# Fitting a minibinder to a bacterial RiboL-PSP-HEPN domain

The site on this bacterial RiboL-PSP-HEPN domain-containing protein posed a mixed chemical problem. Its helices offered aromatic and aliphatic side chains beside charged ones, while a neighboring loop exposed hydroxyls and backbone groups. A binder had to cover the greasy surface without stranding the polar atoms.

Target sequence: MRDALQEQLQQCKAELDNIDSIIRSSPLDKNVPYLTMYALIKSCGTIEYVFKSIVADYFSISTIPQIHTYIDNTVREGYSSPKYDNICRLIRKFDDKWTKAFKQNIEDHPNKNKIIDSINSLVNNRHQFAHGKNPTVSFKEIQNYYSDSVEVLNILDAVVK

Starting 93-residue minibinder: SSKEEMKALMKEAYEALKEGESLHRLILIVTDLQREFPNVKKVLQEALDKGMKYDDKDDVKDFAKELGISEKEAKGFLKVMQAIVTGKDDDDD

Modelled complex:
Amino acid sequence: MRDALQEQLQQCKAELDNIDSIIRSSPLDKNVPYLTMYALIKSCGTIEYVFKSIVADYFSISTIPQIHTYIDNTVREGYSSPKYDNICRLIRKFDDKWTKAFKQNIEDHPNKNKIIDSINSLVNNRHQFAHGKNPTVSFKEIQNYYSDSVEVLNILDAVVK
Amino acid sequence: SSKEEMKALMKEAYEALKEGESLHRLILIVTDLQREFPNVKKVLQEALDKGMKYDDKDDVKDFAKELGISEKEAKGFLKVMQAIVTGKDDDDD
């Protein structure tokens, strides 16, 4: 993926590491639930932005502007969340060979069920929070979901080339 | 040959249009054409700037000549380009 996308992922990781340090220093702090919800929103938003950018960037170089406009409207500004099935649905619209390769590379991952469950849980918890629910996800779970989601995105990036 | 590969991709795009595949699929094939064959990008930009149309015989002849392809191939691909530019899948109605 582009260096700018790697920097976005690393910046989010650094923010999570800082929040981890704060929570570990004062685990009973009344602000821990707010930091946890910030981590949830930031992690999911970062994964979504990078997911969309991996796909969209394929079309950004050496193409006519009409293709750039189409991709900006349907992918960059699209409504797809980065759940595993939604990633598969989006890339299948472009090329079924992408979907088959992505699914195969996920199936070959030694922790395939864990990384799929993690990216889905990250998205599902963010949806619960956005709809006025009180998700019970812990900060440590969010941190682990983010790390596993980055692995899913690295697999996607290797396929969309 | 390089030209045969270009023509195969152009045919694939036209077949995808005829079969009612998504605009996403057409966009990918046309992207791959432009990435693999830089002269295709240049000819497409000129055709769009001139407003070339698949139902204009002179436009089809000019497009075919620029790419060194048949008029049938040129007309089929200009239909693909119209679908992409208008954001509409052509179902022949």
């Amino acid at each position: 993926m582009r260096d700018a996308l790697q920097e976005q992922l690393q910046q989010c990781k650094a923010e999570l590491d800082n929040i981890d340090s704060i929570i570990r220093s004062s685990p009973l702090d009344k602000n821990v639930p707010y930091l946890t919800m910030y981590a949830l929103i930031k992690s999911c938003g970062t994964i979504e932005y990078v997911f969309k950018s991996i796909v969209a960037d394929y079309f950004s170089i050496s193409t006519i502007p009409q293709i750039h406009t189409y991709i900006d409207n349907t992918v960059r500004e699209g409504y797809s969340s980065p759940k595993y099935d939604n990633i598969c649905r989006l890339i299948r619209k472009f090329d079924d060979k992408w979907t088959k390769a992505f699914k195969q590379n996920i199936e070959d991952h030694p922790n395939k069920n864990k990384i799929i469950d993690s990216i889905n849980s990250l998205v599902n918890n963010r949806h619960q929070f956005a709809h006025g629910k009180n998700p019970t996800v812990s900060f440590k779970e969010i941190q682990n979901y983010y790390s596993d989601s980055v692995e899913v995105l690295n697999i996607l990036d290797a396929v969309v080339k | 040959s390089s030209k045969e590969e270009m023509k195969a991709l152009m045919k694939e795009a036209y077949e995808a249009l005829k079969e009612g595949e998504s605009l996403h699929r057409l966009i990918l094939i046309v992207t791959d054409l432009q990435r693999e064959f830089p002269n295709v990008k240049k000819v497409l930009q000129e055709a769009l700037d001139k407003g070339m149309k698949y139902d204009d015989k002179d436009d089809v002849k000019d497009f075919a000549k620029e790419l060194g392809i048949s008029e049938k191939e040129a007309k089929g691909f200009l239909k693909v380009m119209q679908a992409i530019v208008t954001g509409k899948d052509d179902d022949d109605d």

All structures and effects were computed, not measured, by comparing how well predicted interfaces scored.

Initially, the binder's helix 2 lay across the target's Tyr58, Phe59, Ile67, Tyr70 and Phe94, with helix 3 beside the target loop around Thr63. Each candidate carried changes to the binder and was compared with the reference, the best design up to that point.

## K41N/Q45G

K41N/Q45G ranked better than the starting design. In the binder's helix 3, Lys41 had rested against the target's Ser62 and Thr63, while Gln45 only grazed Ile64 and Pro65. Asn41 hydrogen-bonded to target Thr63 and to the backbone of Ile61 and Thr63, and Gly45 bonded to Thr63 through its own backbone.

A short amide and a residue without a side chain plausibly let the helix approach the loop, though neither was tested alone. Elsewhere, binder Ile84 gained packing on target Ile67, while binder Ser22 and Arg25 lost bonds to the target's Lys93 backbone. This candidate became the reference.

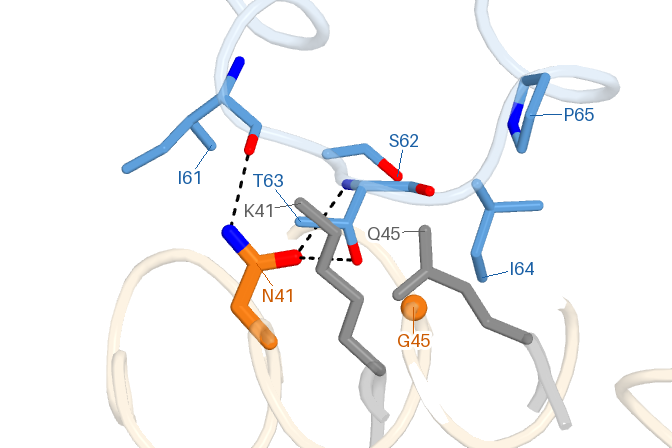
K41N/Q45G beside the target's Ile61 to Pro65, with old side chains in gray, new ones in orange and target residues in blue. Each close-up shows one of several predicted models, with close polar atoms joined by dashes; a bond that most other predictions lack is treated as absent in the text.

## R25L/Q34G

The predicted effect of R25L/Q34G was strongly negative. In helix 2, binder Arg25 had formed a salt bridge with target Asp95 and a hydrogen bond to the Phe94 backbone, and leucine could supply neither. Gly34 gave up the glutamine's bond and packing with target Ser62 and may also have loosened the helix.

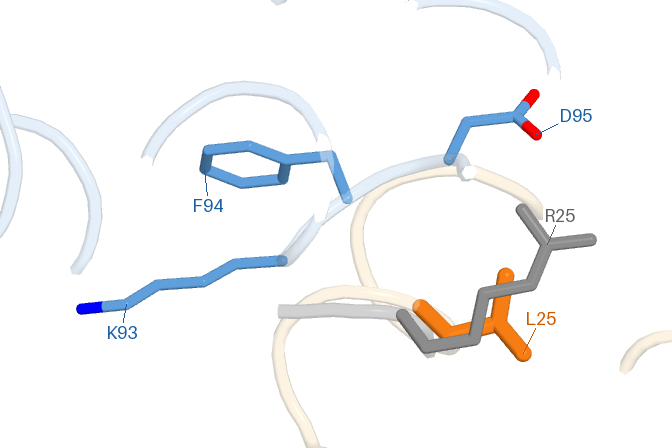
R25L near the target's Lys93, Phe94 and Asp95.

## L28M/T31S

L28M/T31S ranked far worse. Binder Met28 touched the same target residues as leucine: Tyr58, Phe59, Phe94, Asp95 and Trp98. One turn along helix 2, Ser31 kept target Phe59 but lost Tyr58. The missing threonine methyl and methionine's flexibility may have mattered, but so small a contact difference hardly explained the drop.

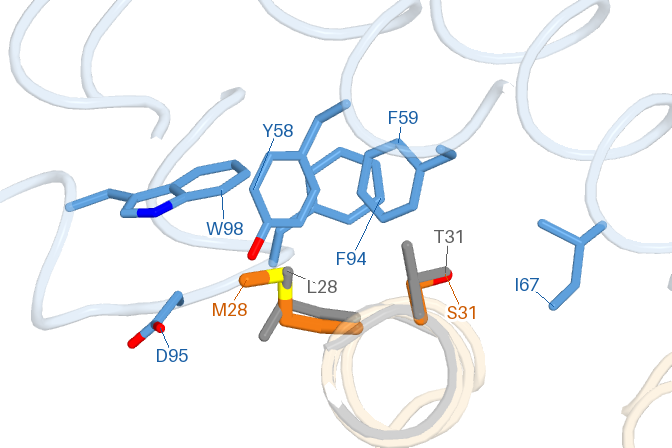
L28M/T31S among the target's Tyr58, Phe59, Phe94 and Trp98.

## Q34E/I84M

Predicted affinity was much lower with Q34E/I84M. Locally, both changes looked harmless: binder Glu34 kept target Ser62 and added a bond to the Thr63 backbone, while Met84 in helix 5 reached target Ile64 as well as Ile67. However, binder Asn41 lost its hydrogen bonds to Thr63, suggesting that the new contacts displaced a more useful arrangement.

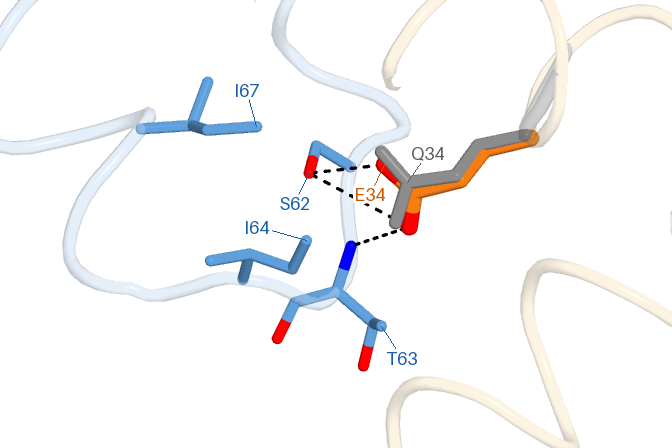
Q34E beside the target's Ser62, Thr63 and Ile64.

## N41D/L48M

N41D/L48M also ranked far below the reference. Binder Asp41 still bonded to target Thr63 but lost asparagine's bonds to the Ile61 and Thr63 backbone, as expected of a carboxylate that cannot donate to carbonyls. Further along helix 3, Met48 only brushed target Ile64, where leucine had packed. The binder's Gly45 bond and Ile84 packing disappeared too, and regained bonds to target Lys93 did not compensate.

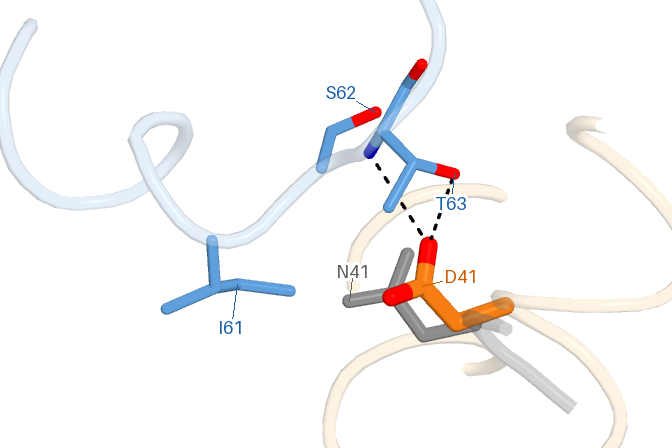
N41D beside the target's Ile61, Ser62 and Thr63.

## L23M/H24Q

L23M/H24Q left the ranking essentially unchanged. At the start of binder helix 2, Met23 lay on target Tyr70 as leucine had. Gln24 reproduced histidine's hydrogen bond to that tyrosine and its packing on target Tyr70, Lys93 and Phe94. Both replacements apparently supplied equivalent chemistry, and the reference was retained.

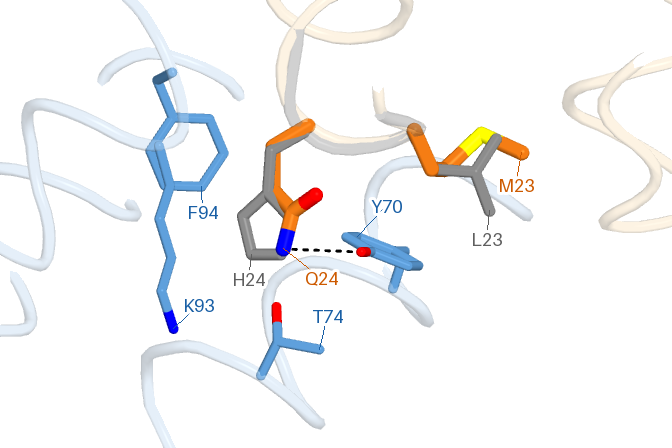
L23M/H24Q near the target's Tyr70, Lys93 and Phe94.

## V30I/T31Y

V30I/T31Y had a strongly negative predicted effect. Binder Val30 had sat at the fringe of target Ile64 and Ile67, with Thr31 against Tyr58 and Phe59. The candidate could not be placed reliably, so its contacts were unknown. Crowding by a tyrosine in threonine's place was one possible cause.

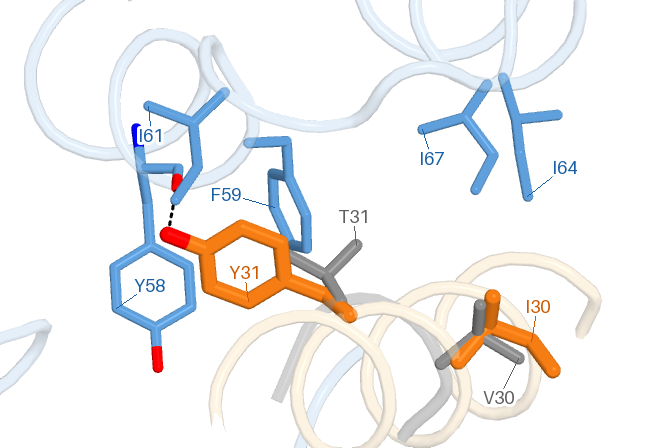
V30I/T31Y with the target's Tyr58, Phe59, Ile64 and Ile67.

## H24F/R25K

With H24F/R25K, predicted affinity was lower. Binder Phe24 extended its packing to target Thr74 but could not hydrogen-bond to Tyr70. Lys25 kept the positive charge yet lost both the salt bridge to target Asp95 and the bond to the Phe94 backbone. Arginine's reach and broad guanidinium seemed to offer something that charge alone did not.

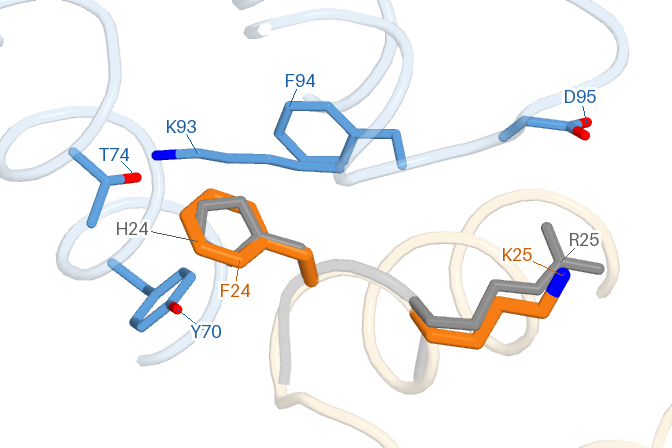
H24F/R25K near the target's Tyr70, Thr74, Phe94 and Asp95.

## R25A/L48V

The R25A/L48V candidate ranked much worse. Binder Val48 still packed on target Ile64, whereas Ala25 lost arginine's links to target Phe94 and Asp95, making position 25 the likelier culprit. Binder Asp32 was no longer close to the like-charged Asp95, but any relief was evidently insufficient.

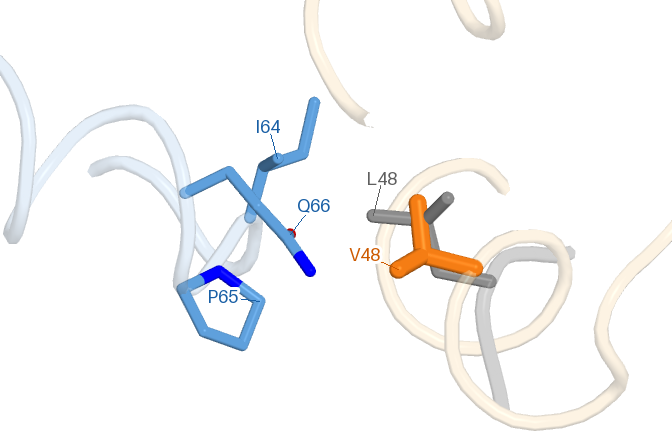
L48V beside the target's Ile64, Pro65 and Gln66.

## V30W/T31F

V30W/T31F fell far behind the reference in the ranking. Large rings replaced the binder's compact valine and threonine facing target Ile64, Ile67, Tyr58 and Phe59, and no trustworthy binding geometry emerged. Although that surface was hydrophobic, it probably lacked room for so much bulk.

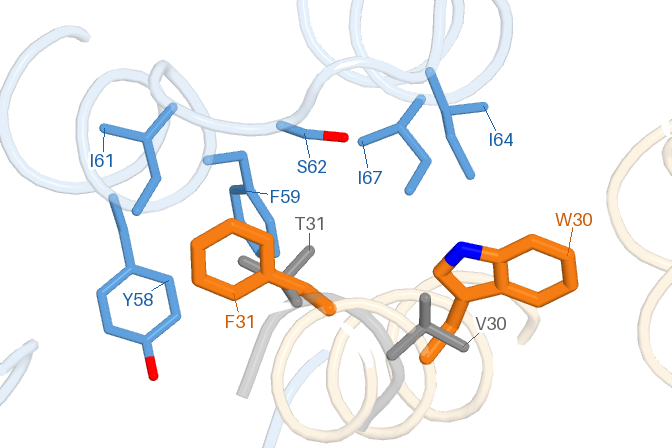
V30W/T31F with the target's Tyr58, Phe59, Ile64 and Ile67.

## L28F/D55K

For L28F/D55K, the predicted effect was positive. Binder Phe28 gave up leucine's contact with target Phe59 but kept Tyr58, Phe94, Asp95 and Trp98, and a flat ring plausibly fitted these aromatic surroundings better. Binder Asp32 also ceased to sit close to target Asp95.

Position 55, in a binder loop, made no persistent target contact before or after, although its charge reversal could have acted indirectly. Both changes were carried into the new reference.

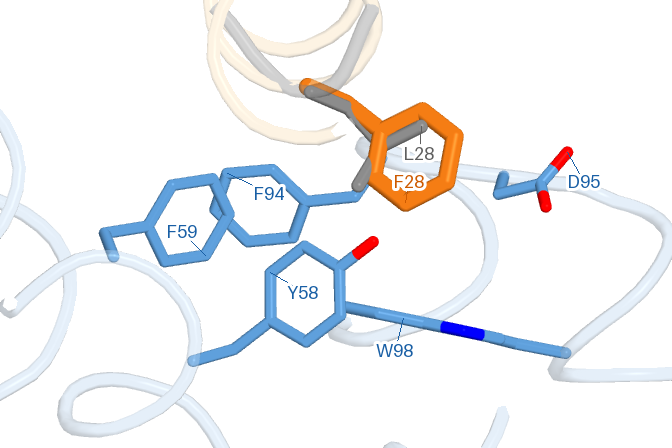
L28F among the target's Tyr58, Phe59, Phe94, Asp95 and Trp98.

## R25Q/D32M

R25Q/D32M ranked worse than the updated reference. Binder Gln25, polar but shorter and neutral, kept neither arginine's salt bridge to target Asp95 nor its bond to the Phe94 backbone. Met32 merely skimmed target Tyr58, as aspartate had, and so brought no evident compensation.

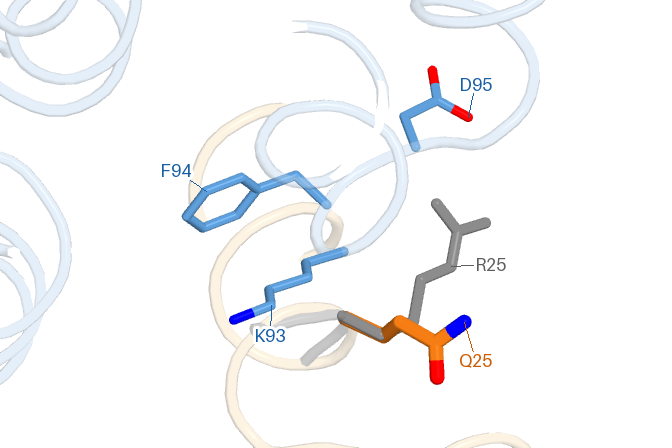
R25Q near the target's Lys93, Phe94 and Asp95.

## Q34Y/V85Q

Q34Y/V85Q lowered predicted affinity sharply. Binder Tyr34 packed on target Ser62 and Ile64 but lost the Ser62 hydrogen bond, while Gln85 in helix 5 kept valine's contact with target Gln66. Binder Arg35 lost its bond to the target's Tyr58 backbone, and Asn41 lost part of its network with the loop. The ring may have pushed these polar partners out of register.

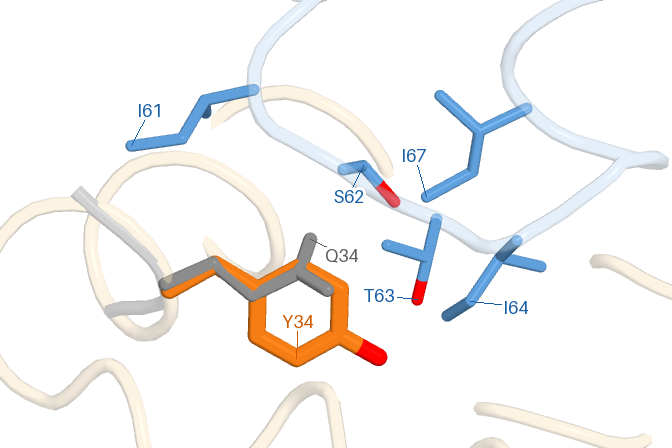
Q34Y beside the target's Ser62, Thr63 and Ile64.

## V30M/N41L

The ranking was far worse for V30M/N41L. Leucine removed the binder amide that had bonded to target Ile61 and Thr63, and methionine lengthened the side chain facing Ile64 and Ile67. Either could have disrupted docking, but the modelled placement was too uncertain to interpret.

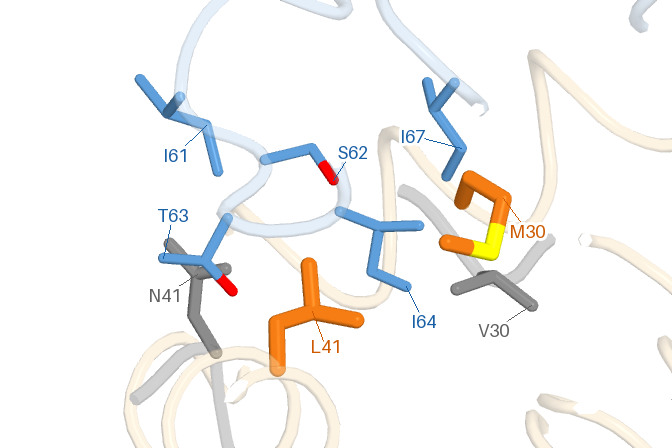
V30M/N41L laid onto the earlier design's pose, with the target's Ile61, Thr63, Ile64 and Ile67.

## F28L/V85F

F28L/V85F had a negative predicted effect. Binder Leu28 recovered target Phe59, and Phe85 added Ile64 to its contact with Gln66, so wider contact was not enough. Binder Asp32 packed on target Tyr58 but again approached Asp95. The result was consistent with a preference for phenylalanine at 28, though the change at 85 prevented a clean test.

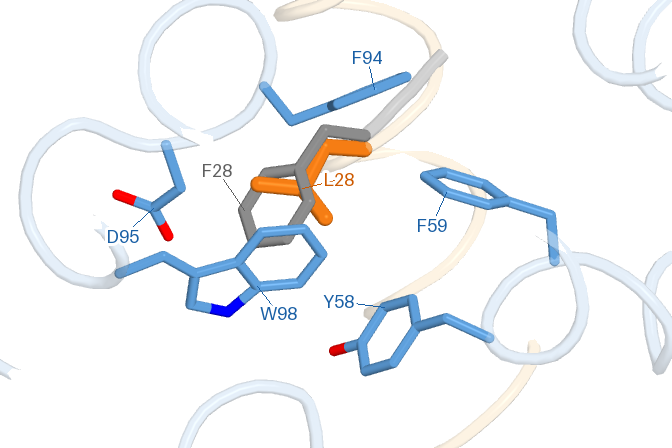
F28L among the target's Tyr58, Phe59, Phe94 and Trp98.

## R35L/I84A

Predicted affinity was much lower for R35L/I84A. In helix 2, binder Arg35 had bonded to the target's Tyr58 backbone and packed on Tyr58 and Ile61, whereas leucine made no lasting contact. Ala84 lost target Ile67 and only grazed Tyr70. The binder shifted, probably for want of these supports, and Asn41 lost several bonds to the target loop despite new contacts along helix 2.

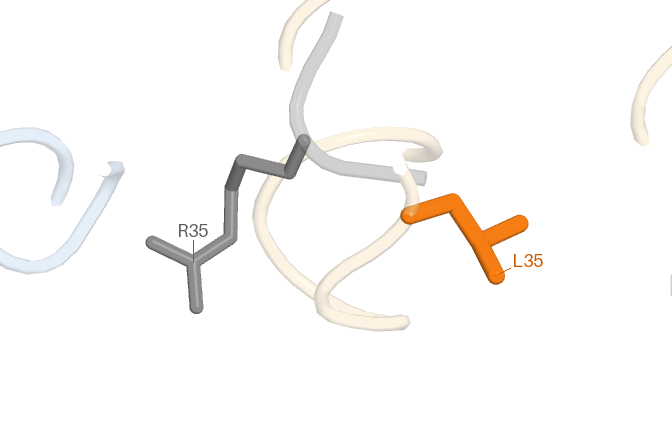
R35L with the old binder laid onto the new pose, where no target residue was close enough to draw.

## What the target asked of a binder

The best design combined K41N/Q45G with L28F/D55K. It ranked far better than the start, and its interface was predicted with confidence.

Final sequence: SSKEEMKALMKEAYEALKEGESLHRLIFIVTDLQREFPNVNKVLGEALDKGMKYKDKDDVKDFAKELGISEKEAKGFLKVMQAIVTGKDDDDD

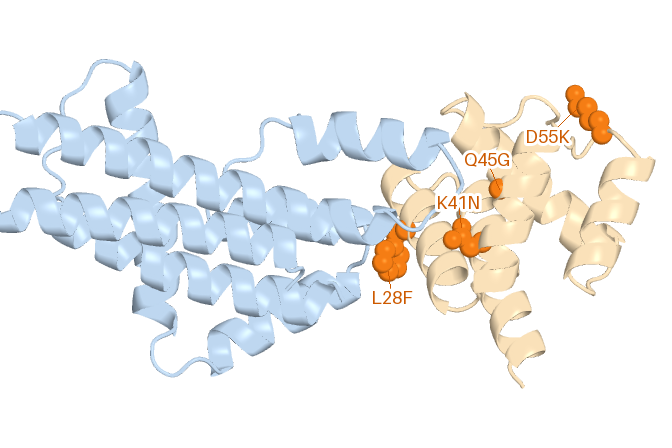
The final complex, with the target in pale blue, the binder in pale orange and side chains that differ from the start as orange spheres.

Because changes came in pairs, preferences at individual positions remained inferences. The predictions favored a hydrophobic center on binder helix 2: Ile27 against target Phe59, Ile67 and Tyr70, an aromatic residue at 28 beside Tyr58, Phe94 and Trp98, and compact residues at 30 and 31. Binder Leu48, Ile84 and Val85 added aliphatic cover over the target's Ile64 to Ile67.

Around that center, the predictions favored specific polar partners. Binder Arg25 engaged target Asp95 and the Phe94 backbone, Arg35 the Tyr58 backbone, and Gln34 Ser62, while Asn41 and Gly45 met the loop at Thr63. Binder positions 23 and 24 tolerated methionine and glutamine, which preserved the packing and hydrogen bond at target Tyr70.

The predictions argued against replacing either arginine, enlarging positions 30 and 31, or exchanging the amides at 34 and 41 for acids or hydrophobes. Added packing repeatedly failed to pay when hydrogen bonds to the target were lost with it.